# Substitutions in a nanobody against UPF0102 protein SAMN02910298_00493

Our target is UPF0102 protein SAMN02910298_00493, from Lachnospiraceae.

Target sequence: MNYRKQGNDFEQLAADYLKNNGMKILKQNFYCKMGEVDIVGKDGDYLVFVEVKYRKNKRTGSAVEAVNYNKKRKISRCADVYMMMNHVSSDTSVRFDVVAIEEGHLSHFKNAFEYIPIC

Starting nanobody, numbered sequentially along the chain: QVQLVETGGGLVQAGGSLRLSCAASGSTISNYNMGWFRQAPGKEREFVATIFSFGGITYYADSVKGRFTISRDNGKNMVYLQMHSLKPEDTAIYYCAARRPSYSPYGKAEDYWGQGTQVTVSS

Structure prediction before any mutation:
């Protein structure tokens, strides 16, 4: 199996879950020069940038691996790009979520990390 | 408060070139993400180009890639849009924008727009 195809399958599972739970999916696989955002959606008044994480570990009590600082920073820059390119008001409420997938078990962590400002 | 004034618009034949300028005042633009947008009659305002405060990173709408170049001069508080190979479809009012998002309850998101400059491309 193509690793890229396998990643798309998990990303699609996350998108389907979020949609079924009330999120409007605006974009999947948003690429920018600073990095990428797996899913961009709208959840109520929030514009939501979602990181999808895959885990092999089935161990009870396993926590979602924290998104490291560098990844948070890159996602924040991609959010800036998305909002500018799509004419999104800078007043828009923004949220950063994580969806963790562990062999069919999906957890959605709202507001999992905060925007990293420039400087 | 940032004030933005666009200049350099006008009438040009298809295939021609124009350079738009955006003069900012009231505050330095060094920490602002700057952009150009345009609006043709009866259409919604659309993204044209942006130049970000971080690393001078630029993005363009697909319709203008390879023909338009955005640049900024933070020292002169200016943003430019160099337009080449103009097409009748480029006819619009062009707006300069300055944006600085804030997600802090103590910070204020900033979104400033100029009054626009008309670009008309005749066939």
């Amino acid at each position: 199996m193509n690793y890229r195809k396998q990643g798309n399958d998990f990303e699609q599972l996350a998108a389907d879950y979020l949609k079924n739970n009330g999120m409007k999916i605006l974009k999947q696989n948003f690429y920018c020069k600073m990095g990428e955002v797996d899913i961009v959606g709208k959840d109520g008044d929030y514009l939501v940038f979602v990181e999808v994480k895959y885990r092999k570990n089935k161990r009870t009590g396993s926590a979602v691996e924290a998104v490291n600082y560098n990844k948070k920073r890159k996602i924040s820059r991609c959010a800036d790009v998305y909002m500018m390119m799509n004419h999104v008001s800078s007043d828009t409420s923004v949220r950063f979520d994580v969806v963790a997938i562990e062999e069919g078990h999906l957890s959605h962590f709202k507001n999992a990390f905060e925007y990293i400002p420039i400087c | 408060q940032v004030q933005l004034v666009e200049t350099g618009g006008g009438l040009v034949q298809a295939g021609g070139s124009l350079r738009l300028s955006c003069a900012a005042s009231g505050s330095t633009i060094s920490n602002y993400n700057m952009g150009w947008f345009r609006q043709a009659p009866g259409k919604e305002r659309e993204f044209v180009a942006t130049i970000f405060s971080f690393g001078g990173i630029t993005y363009y709408a697909d319709s203008v890639k390879g023909r338009f170049t955005i640049s900024r001069d933070n020292g002169k508080n200016m943003v430019y849009l160099q337009m080449h190979s103009l097409k009748p479809e480029d006819t619009a009012i062009y707006y300069c924008a300055a944006r600085r998002p804030s997600y802090s309850p103590y910070g204020k998101a900033e979104d400033y727009w100029g009054q626009g400059t008309q670009v008309t491309v005749s066939s």

Every structure and outcome here comes from computation, and none from measurement.

1. We begin with F52→N in CDR2 and R99→P in CDR3, a candidate predicted to associate far less readily than the starting design. At the start, the binder's F52 lies against the target's helical residues D80, V81 and M84. Its R99 rests on target M84 and hydrogen-bonds to the backbone of M83 and V88. The candidate cannot be placed reliably, perhaps because asparagine lacks the ring's nonpolar surface and proline cannot donate hydrogen bonds.

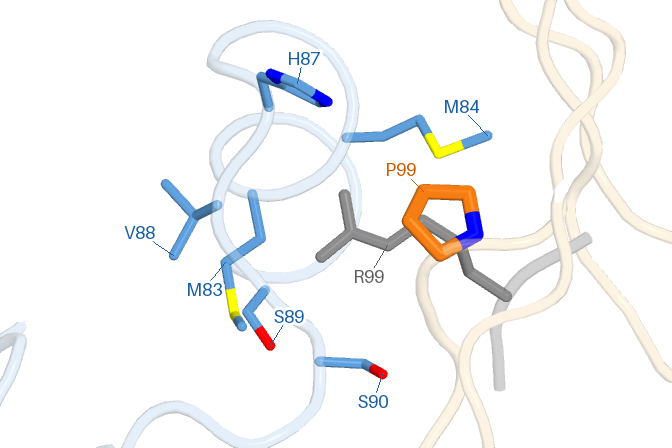
R99→P laid onto the earlier pose near target M83, M84 and V88, with the old side chain gray, the new one orange and target residues blue. Dashes in these pictures mark polar contacts in a single prediction; some don't hold up in repeat predictions, and the text doesn't count them.

2. Next come Y59→L and R99→G, which would seem to leave predicted affinity far lower. The binder's Y59 normally touches target C32, K33, V81 and M85, and hydrogen-bonds to the K33 backbone. No dependable complex emerges. Neither replacement has a side chain that can hydrogen-bond, so we may be removing two anchors at once.

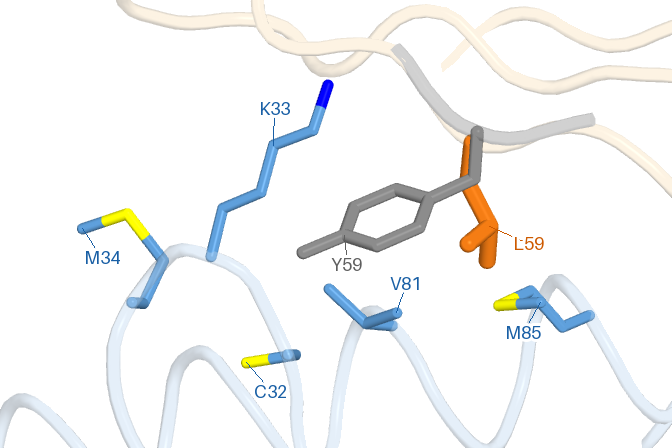
Y59→L laid onto the earlier pose, beside target C32, K33, V81 and M85.

3. Within the binder, R99→Y, Y103→L and A109→L sharply decrease computed affinity. Before the change, binder Y103 meets target V94 and Y115, and binder A109 sits against target S90. Afterwards the binding position is uncertain. Tyrosine may not reproduce arginine's backbone bonds, and leucine may crowd the S90 loop, but we cannot separate these effects.

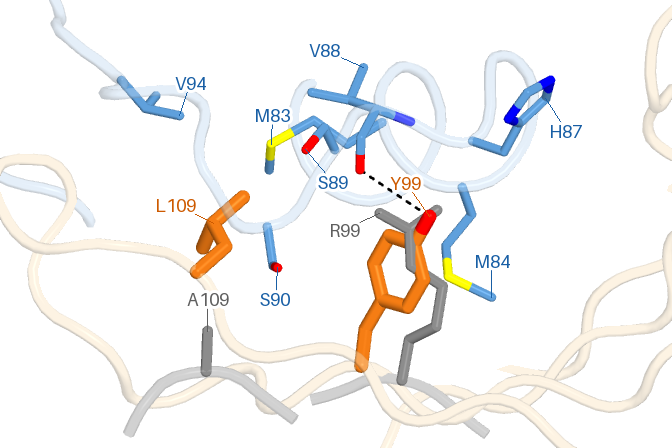
R99→Y and A109→L, with target M83, M84, V88 and S90.

4. The candidate with S53→G, F54→D and Y59→W shows much poorer predicted binding. Binder S53 only grazes target I118, whereas its neighbour F54 covers target M34, R77, D80 and I118. We have no trustworthy new structure, but aspartate would bring a negative charge to a partly nonpolar patch that already holds one, and tryptophan may not fit the tyrosine's site.

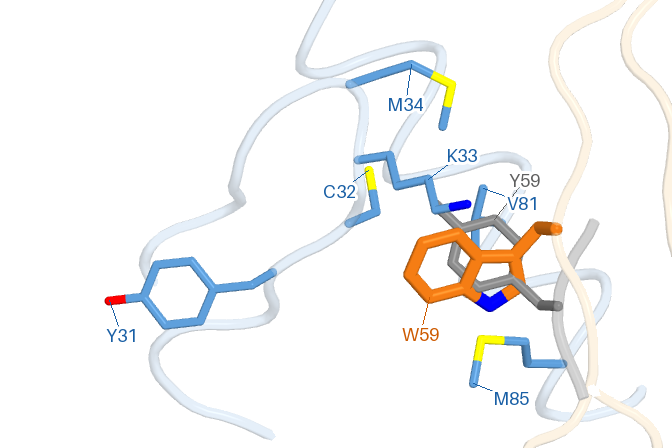
Y59→W, with target Y31, C32, K33 and V81.

5. The F52→L and I57→L candidate, set against the best design so far, is a weaker binder in the prediction. Binder position 52 keeps target V81 but loses D80 and M84, and position 57 moves from target K33 to M34. Binder T58 gains a hydrogen bond to target K33, while binder Y59 lets go of target M85. Thinner coverage of the helix is a plausible cause.

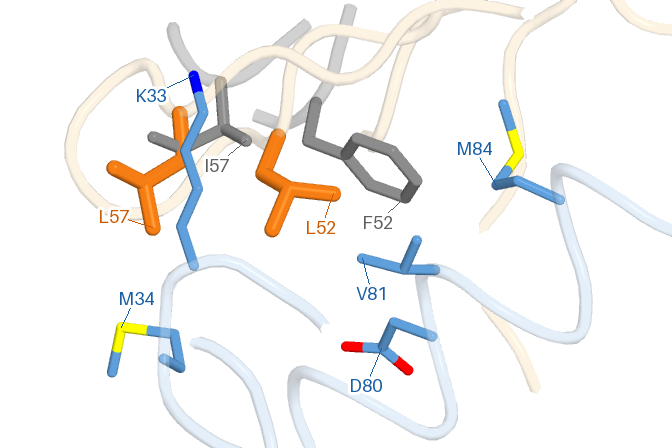
F52→L and I57→L, with target K33, M34, D80, V81 and M84.

6. With M34→F, S53→L, R99→N and P101→Y, the nanobody is expected to associate far less readily. Its original M34, S53 and P101 make only glancing contact, so R99 is the one firmly engaged residue replaced. Asparagine may be too short to reach the target backbone, though the other, bulkier substitutions could also explain why no clear docking appears.

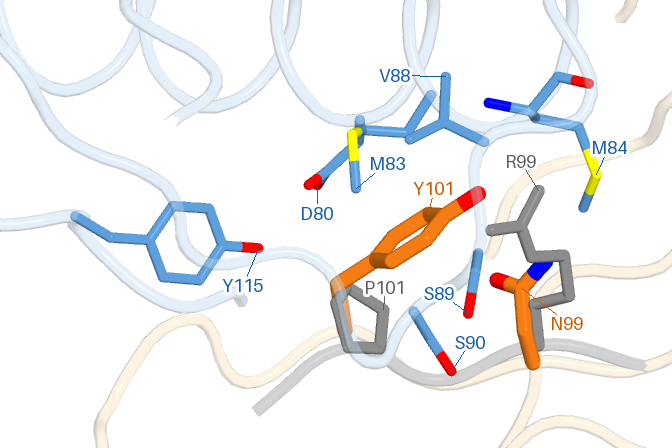
P101→Y and R99→N, with target D80, M83, M84, V88 and Y115.

7. It would seem that Y59→F and A109→W leave modelled affinity much lower, again without a reliable structure. Phenylalanine keeps the ring but lacks the hydroxyl that presumably bonds to the backbone of target K33. It is tempting to blame that alone, but tryptophan also adds considerable bulk where alanine meets target S90.

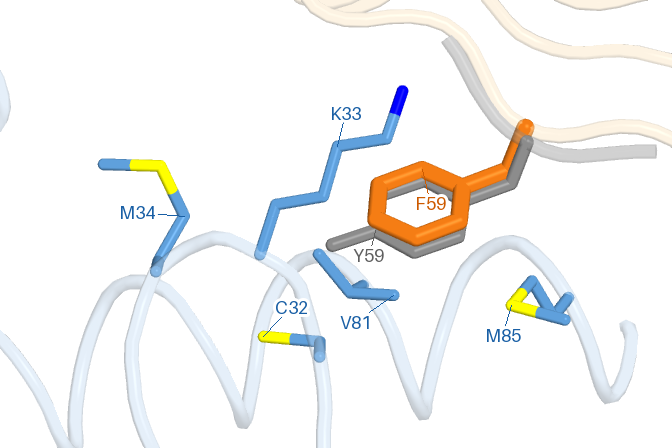
Y59→F, with target C32, K33, V81 and M85.

8. Within the binder, F52→M, G55→D, R100→A and E110→K increase predicted affinity. Binder M52 holds target D80 and V81, though no longer M84, and binder D55 brushes target M34. Positions 100 and 110 have no lasting contact before or after. Binder A109 trades packing against target S90 for a backbone hydrogen bond, while binder T58 loses its bond to target K33. Flexible methionine may suit the helix, but these mixed contacts do not clearly explain the gain. We carry all four substitutions forward.

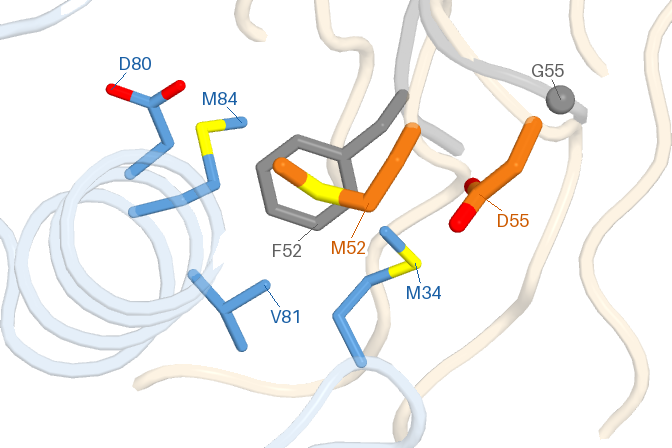
F52→M and G55→D, with target M34, D80, V81 and M84.

9. The candidate adding Y59→D, R99→D, S102→M and P105→K shows far poorer computed binding and finds no settled position. Binder S102 and P105 merely skim the target beforehand, so suspicion falls on the aspartates. Short and negatively charged, they probably cannot replace the packing or the hydrogen bonds to the target backbone at K33 and V88.

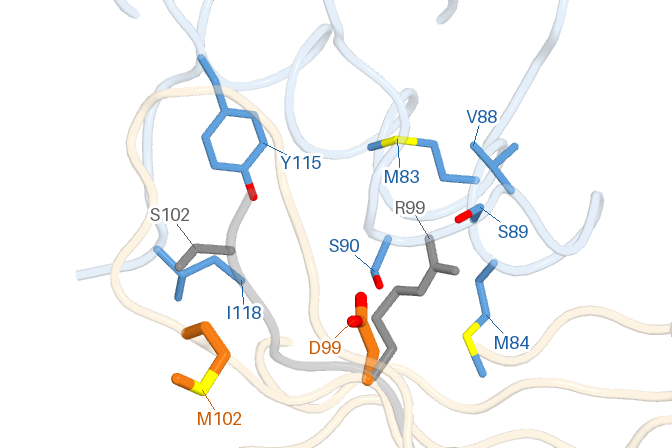
R99→D and S102→M laid onto the earlier pose, near target M84, V88 and Y115.

10. The G35→A, A109→P and D111→L candidate, set against the best design so far, is predicted to be a stronger binder. Binder A35 now presses on target M84, which glycine hardly reached. Binder L111 lies against target M84 and H87, where aspartate only grazed S90. Binder P109 gives up the backbone bond to target S90, keeping a light touch. Elsewhere, binder N33 gains target M84 as binder T50 loses it, and binder F37 gains target M85. A fuller nonpolar enclosure of M84 probably helps, and all three substitutions stay.

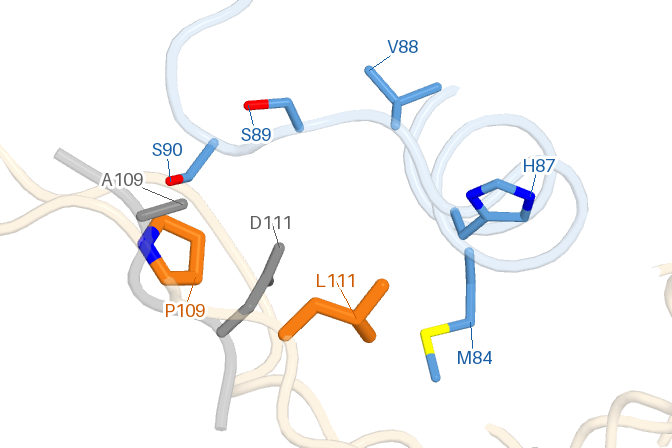
D111→L and A109→P, with target M84, H87 and S90.

11. Now take A35→L and P109→Y, a candidate predicted to associate much less readily, with no convincing placement on the target. Binder A35 already reaches target M84, so leucine may overfill that space. Tyrosine may likewise be too large beside target S90, which would fit the earlier candidates with leucine or tryptophan at binder position 109.

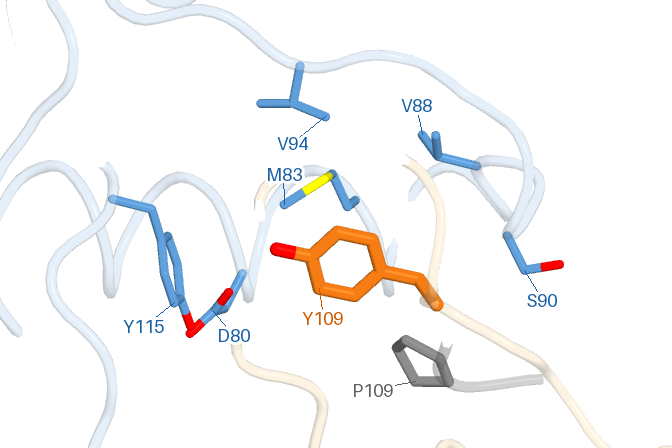
P109→Y, with target M83, V88, S90 and V94.

12. It would seem that T50→I, A98→G and P101→R leave predicted affinity about where it was. Light touches become packing for binder I50, on target M84 and M85, and for binder R101, on target I118. Position 98 still just grazes target M84, and binder Y59 regains target M85. Added contacts, then, need not bring a gain, and we keep none of these substitutions.

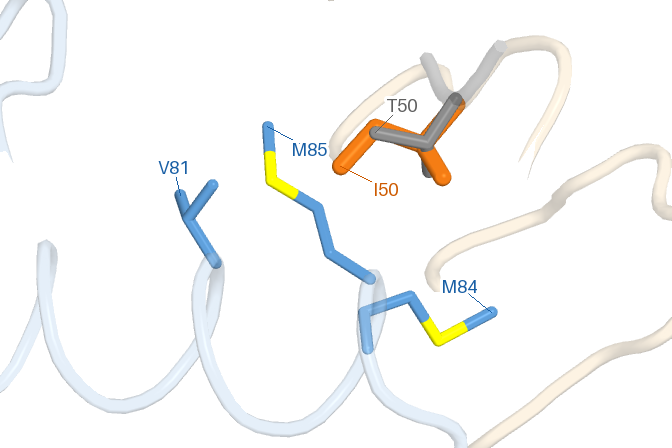
T50→I, with target V81, M84 and M85.

13. Within the binder, N33→W, M34→L, F54→W and S102→W greatly decrease modelled affinity. Position 33 extends from target M84 to D80 and V81 as well, position 102 adds target V94 to Y115, and position 34 stays marginal. Binder T58 even recovers its backbone bond to target K33, although binder W54 loses target R77 and keeps only I118. The contacts hardly explain so large a drop; three tryptophans may simply be difficult to accommodate.

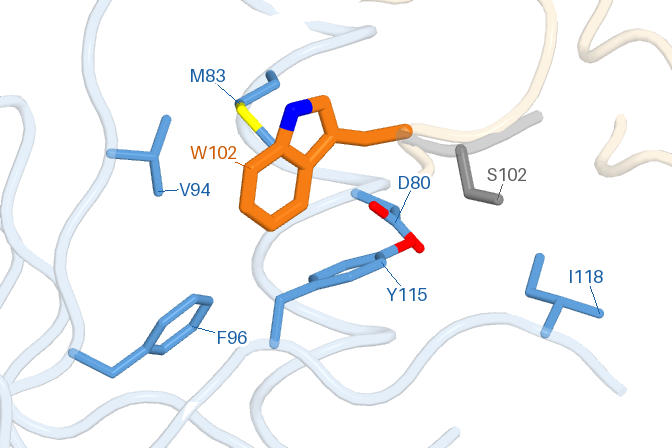
S102→W, with target V94, F96, Y115 and I118.

14. The F54→V and I57→S candidate shows better predicted binding. The partners stay the same: binder position 54 meets target R77 and I118, and position 57 meets target K33. So the contacts offer no explanation. Perhaps compact valine fits more easily, or polar serine suits the surroundings of a lysine. Both substitutions join the best design so far.

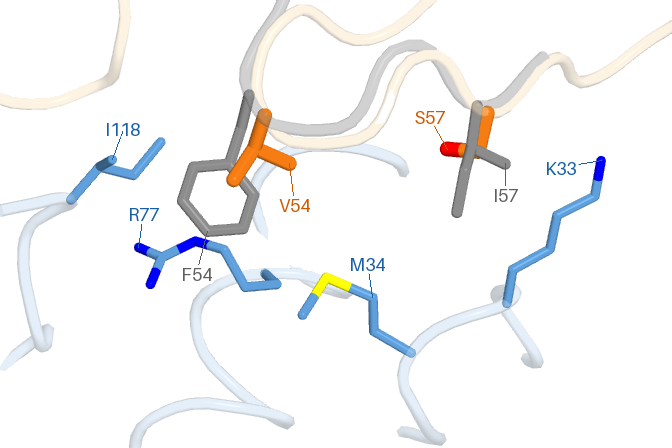
F54→V and I57→S, with target K33, M34, R77 and I118.

15. The T50→Y and K108→T candidate, set against that design, is computed to be a far weaker binder, and its docking is unresolved. Binder T50 sits just within reach of target M84 and M85, where tyrosine could clash. Binder K108 lies along target S90 and hydrogen-bonds to the T92 backbone, a distance that threonine probably cannot span.

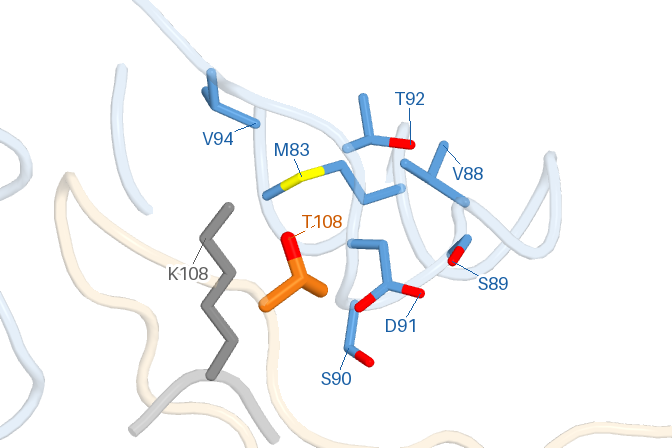
K108→T laid onto the earlier pose, near target S90, D91 and T92.

16. With T50→V, S57→T, R99→G and L111→P, the nanobody is predicted to associate far less readily. Binder V50 settles against target M84, and binder T57 keeps target K33. But position 99 loses its bonds to target M83 and V88 and scarcely reaches M84, while position 111 leaves M84 and H87 altogether. The binder shifts, its S102 and Y103 finding new contacts as its Y59 stops packing against target K33. The losses around M84 seem the likeliest cause.

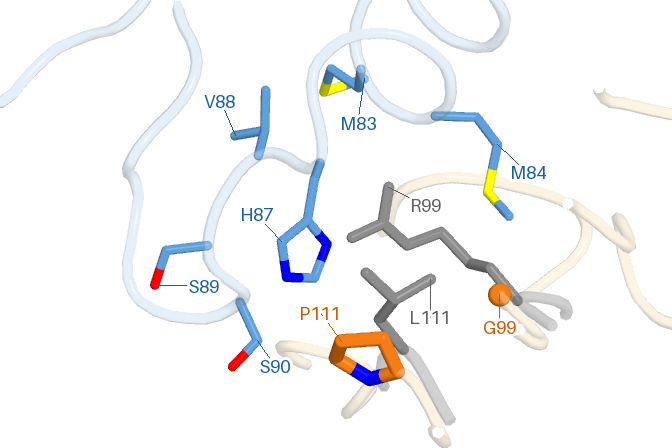
R99→G and L111→P, with target M83, M84, H87 and V88.

17. It would seem that T50→L, Y59→K and S102→L leave expected affinity far lower. Binder L50 engages target M84, binder L102 keeps target Y115, and binder M52 picks up target M34. Position 59 abandons target C32, K33 and V81 for F30 and M85, and its hydrogen bond moves to the Y31 backbone. A flexible lysine bonding elsewhere may be a poor substitute for the seated ring.

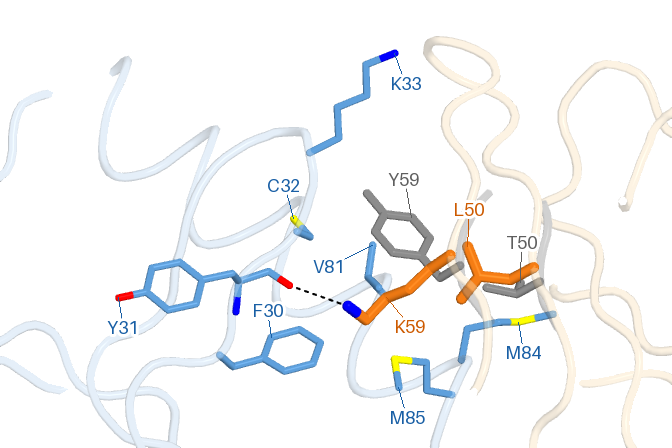
Y59→K and T50→L, with target F30, Y31, K33, M84 and M85.

18. Within the binder, M52→F, A97→L, R99→M and L111→S steeply decrease predicted affinity. Position 52 keeps target D80 and V81, and binder L97 and M99 both lie against target M84. However, the arginine's backbone bonds are gone, and binder S111 has no stable contact. As the binder shifts, its T50 gains target M84, its N33 loses that residue, and its F37 loses target M85. Nonpolar packing at position 99 appears insufficient, although the simultaneous loss of binder L111 clouds that inference.

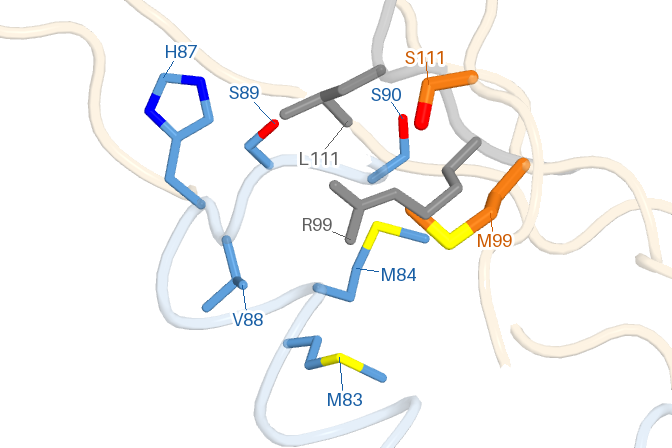
R99→M and L111→S, with target M83, M84, H87 and V88.

The best design overall is candidate 14, which carries G35→A, F52→M, F54→V, G55→D, I57→S, R100→A, A109→P, E110→K and D111→L. It is predicted to bind far better than the starting nanobody, through a confidently modelled interface.

Final sequence: QVQLVETGGGLVQAGGSLRLSCAASGSTISNYNMAWFRQAPGKEREFVATIMSVDGSTYYADSVKGRFTISRDNGKNMVYLQMHSLKPEDTAIYYCAARAPSYSPYGKPKLYWGQGTQVTVSS

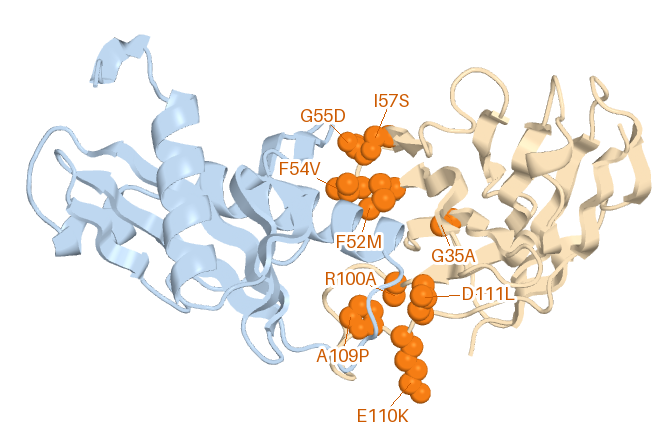
The whole final complex, with the target pale blue, the binder pale orange and the side chains that differ from the start as orange spheres.

So what does this target want? The predictions favor a close, largely nonpolar fit around its M84, M85 and H87. The binder supplies this with a small alanine at 35 and a leucine at 111, supported by N33 and the framework aromatics F37, F47 and W113.

They also favor side chains that reach the target's backbone: tyrosine at binder position 59 for target K33, arginine at 99 for target M83 and V88, and, on thinner evidence, lysine at 108 for target T92. Every candidate replacing one of these fares far worse, though always alongside other substitutions.

In CDR2, the favored combination is methionine at 52 against target D80 and V81, valine at 54 against target R77 and I118, and serine at 57 beside target K33. In CDR3, binder P101, S102 and Y103 cover target I118, Y115 and P117 respectively.

Finally, the predictions argue against aspartate at binder positions 54, 59 and 99, bulky residues at 35, 102 and 109, and giving up the leucine at 111. No substitution is tested alone, so each warning is an inference. Keep the backbone hydrogen bonds, and fill the space around target M84 without crowding it.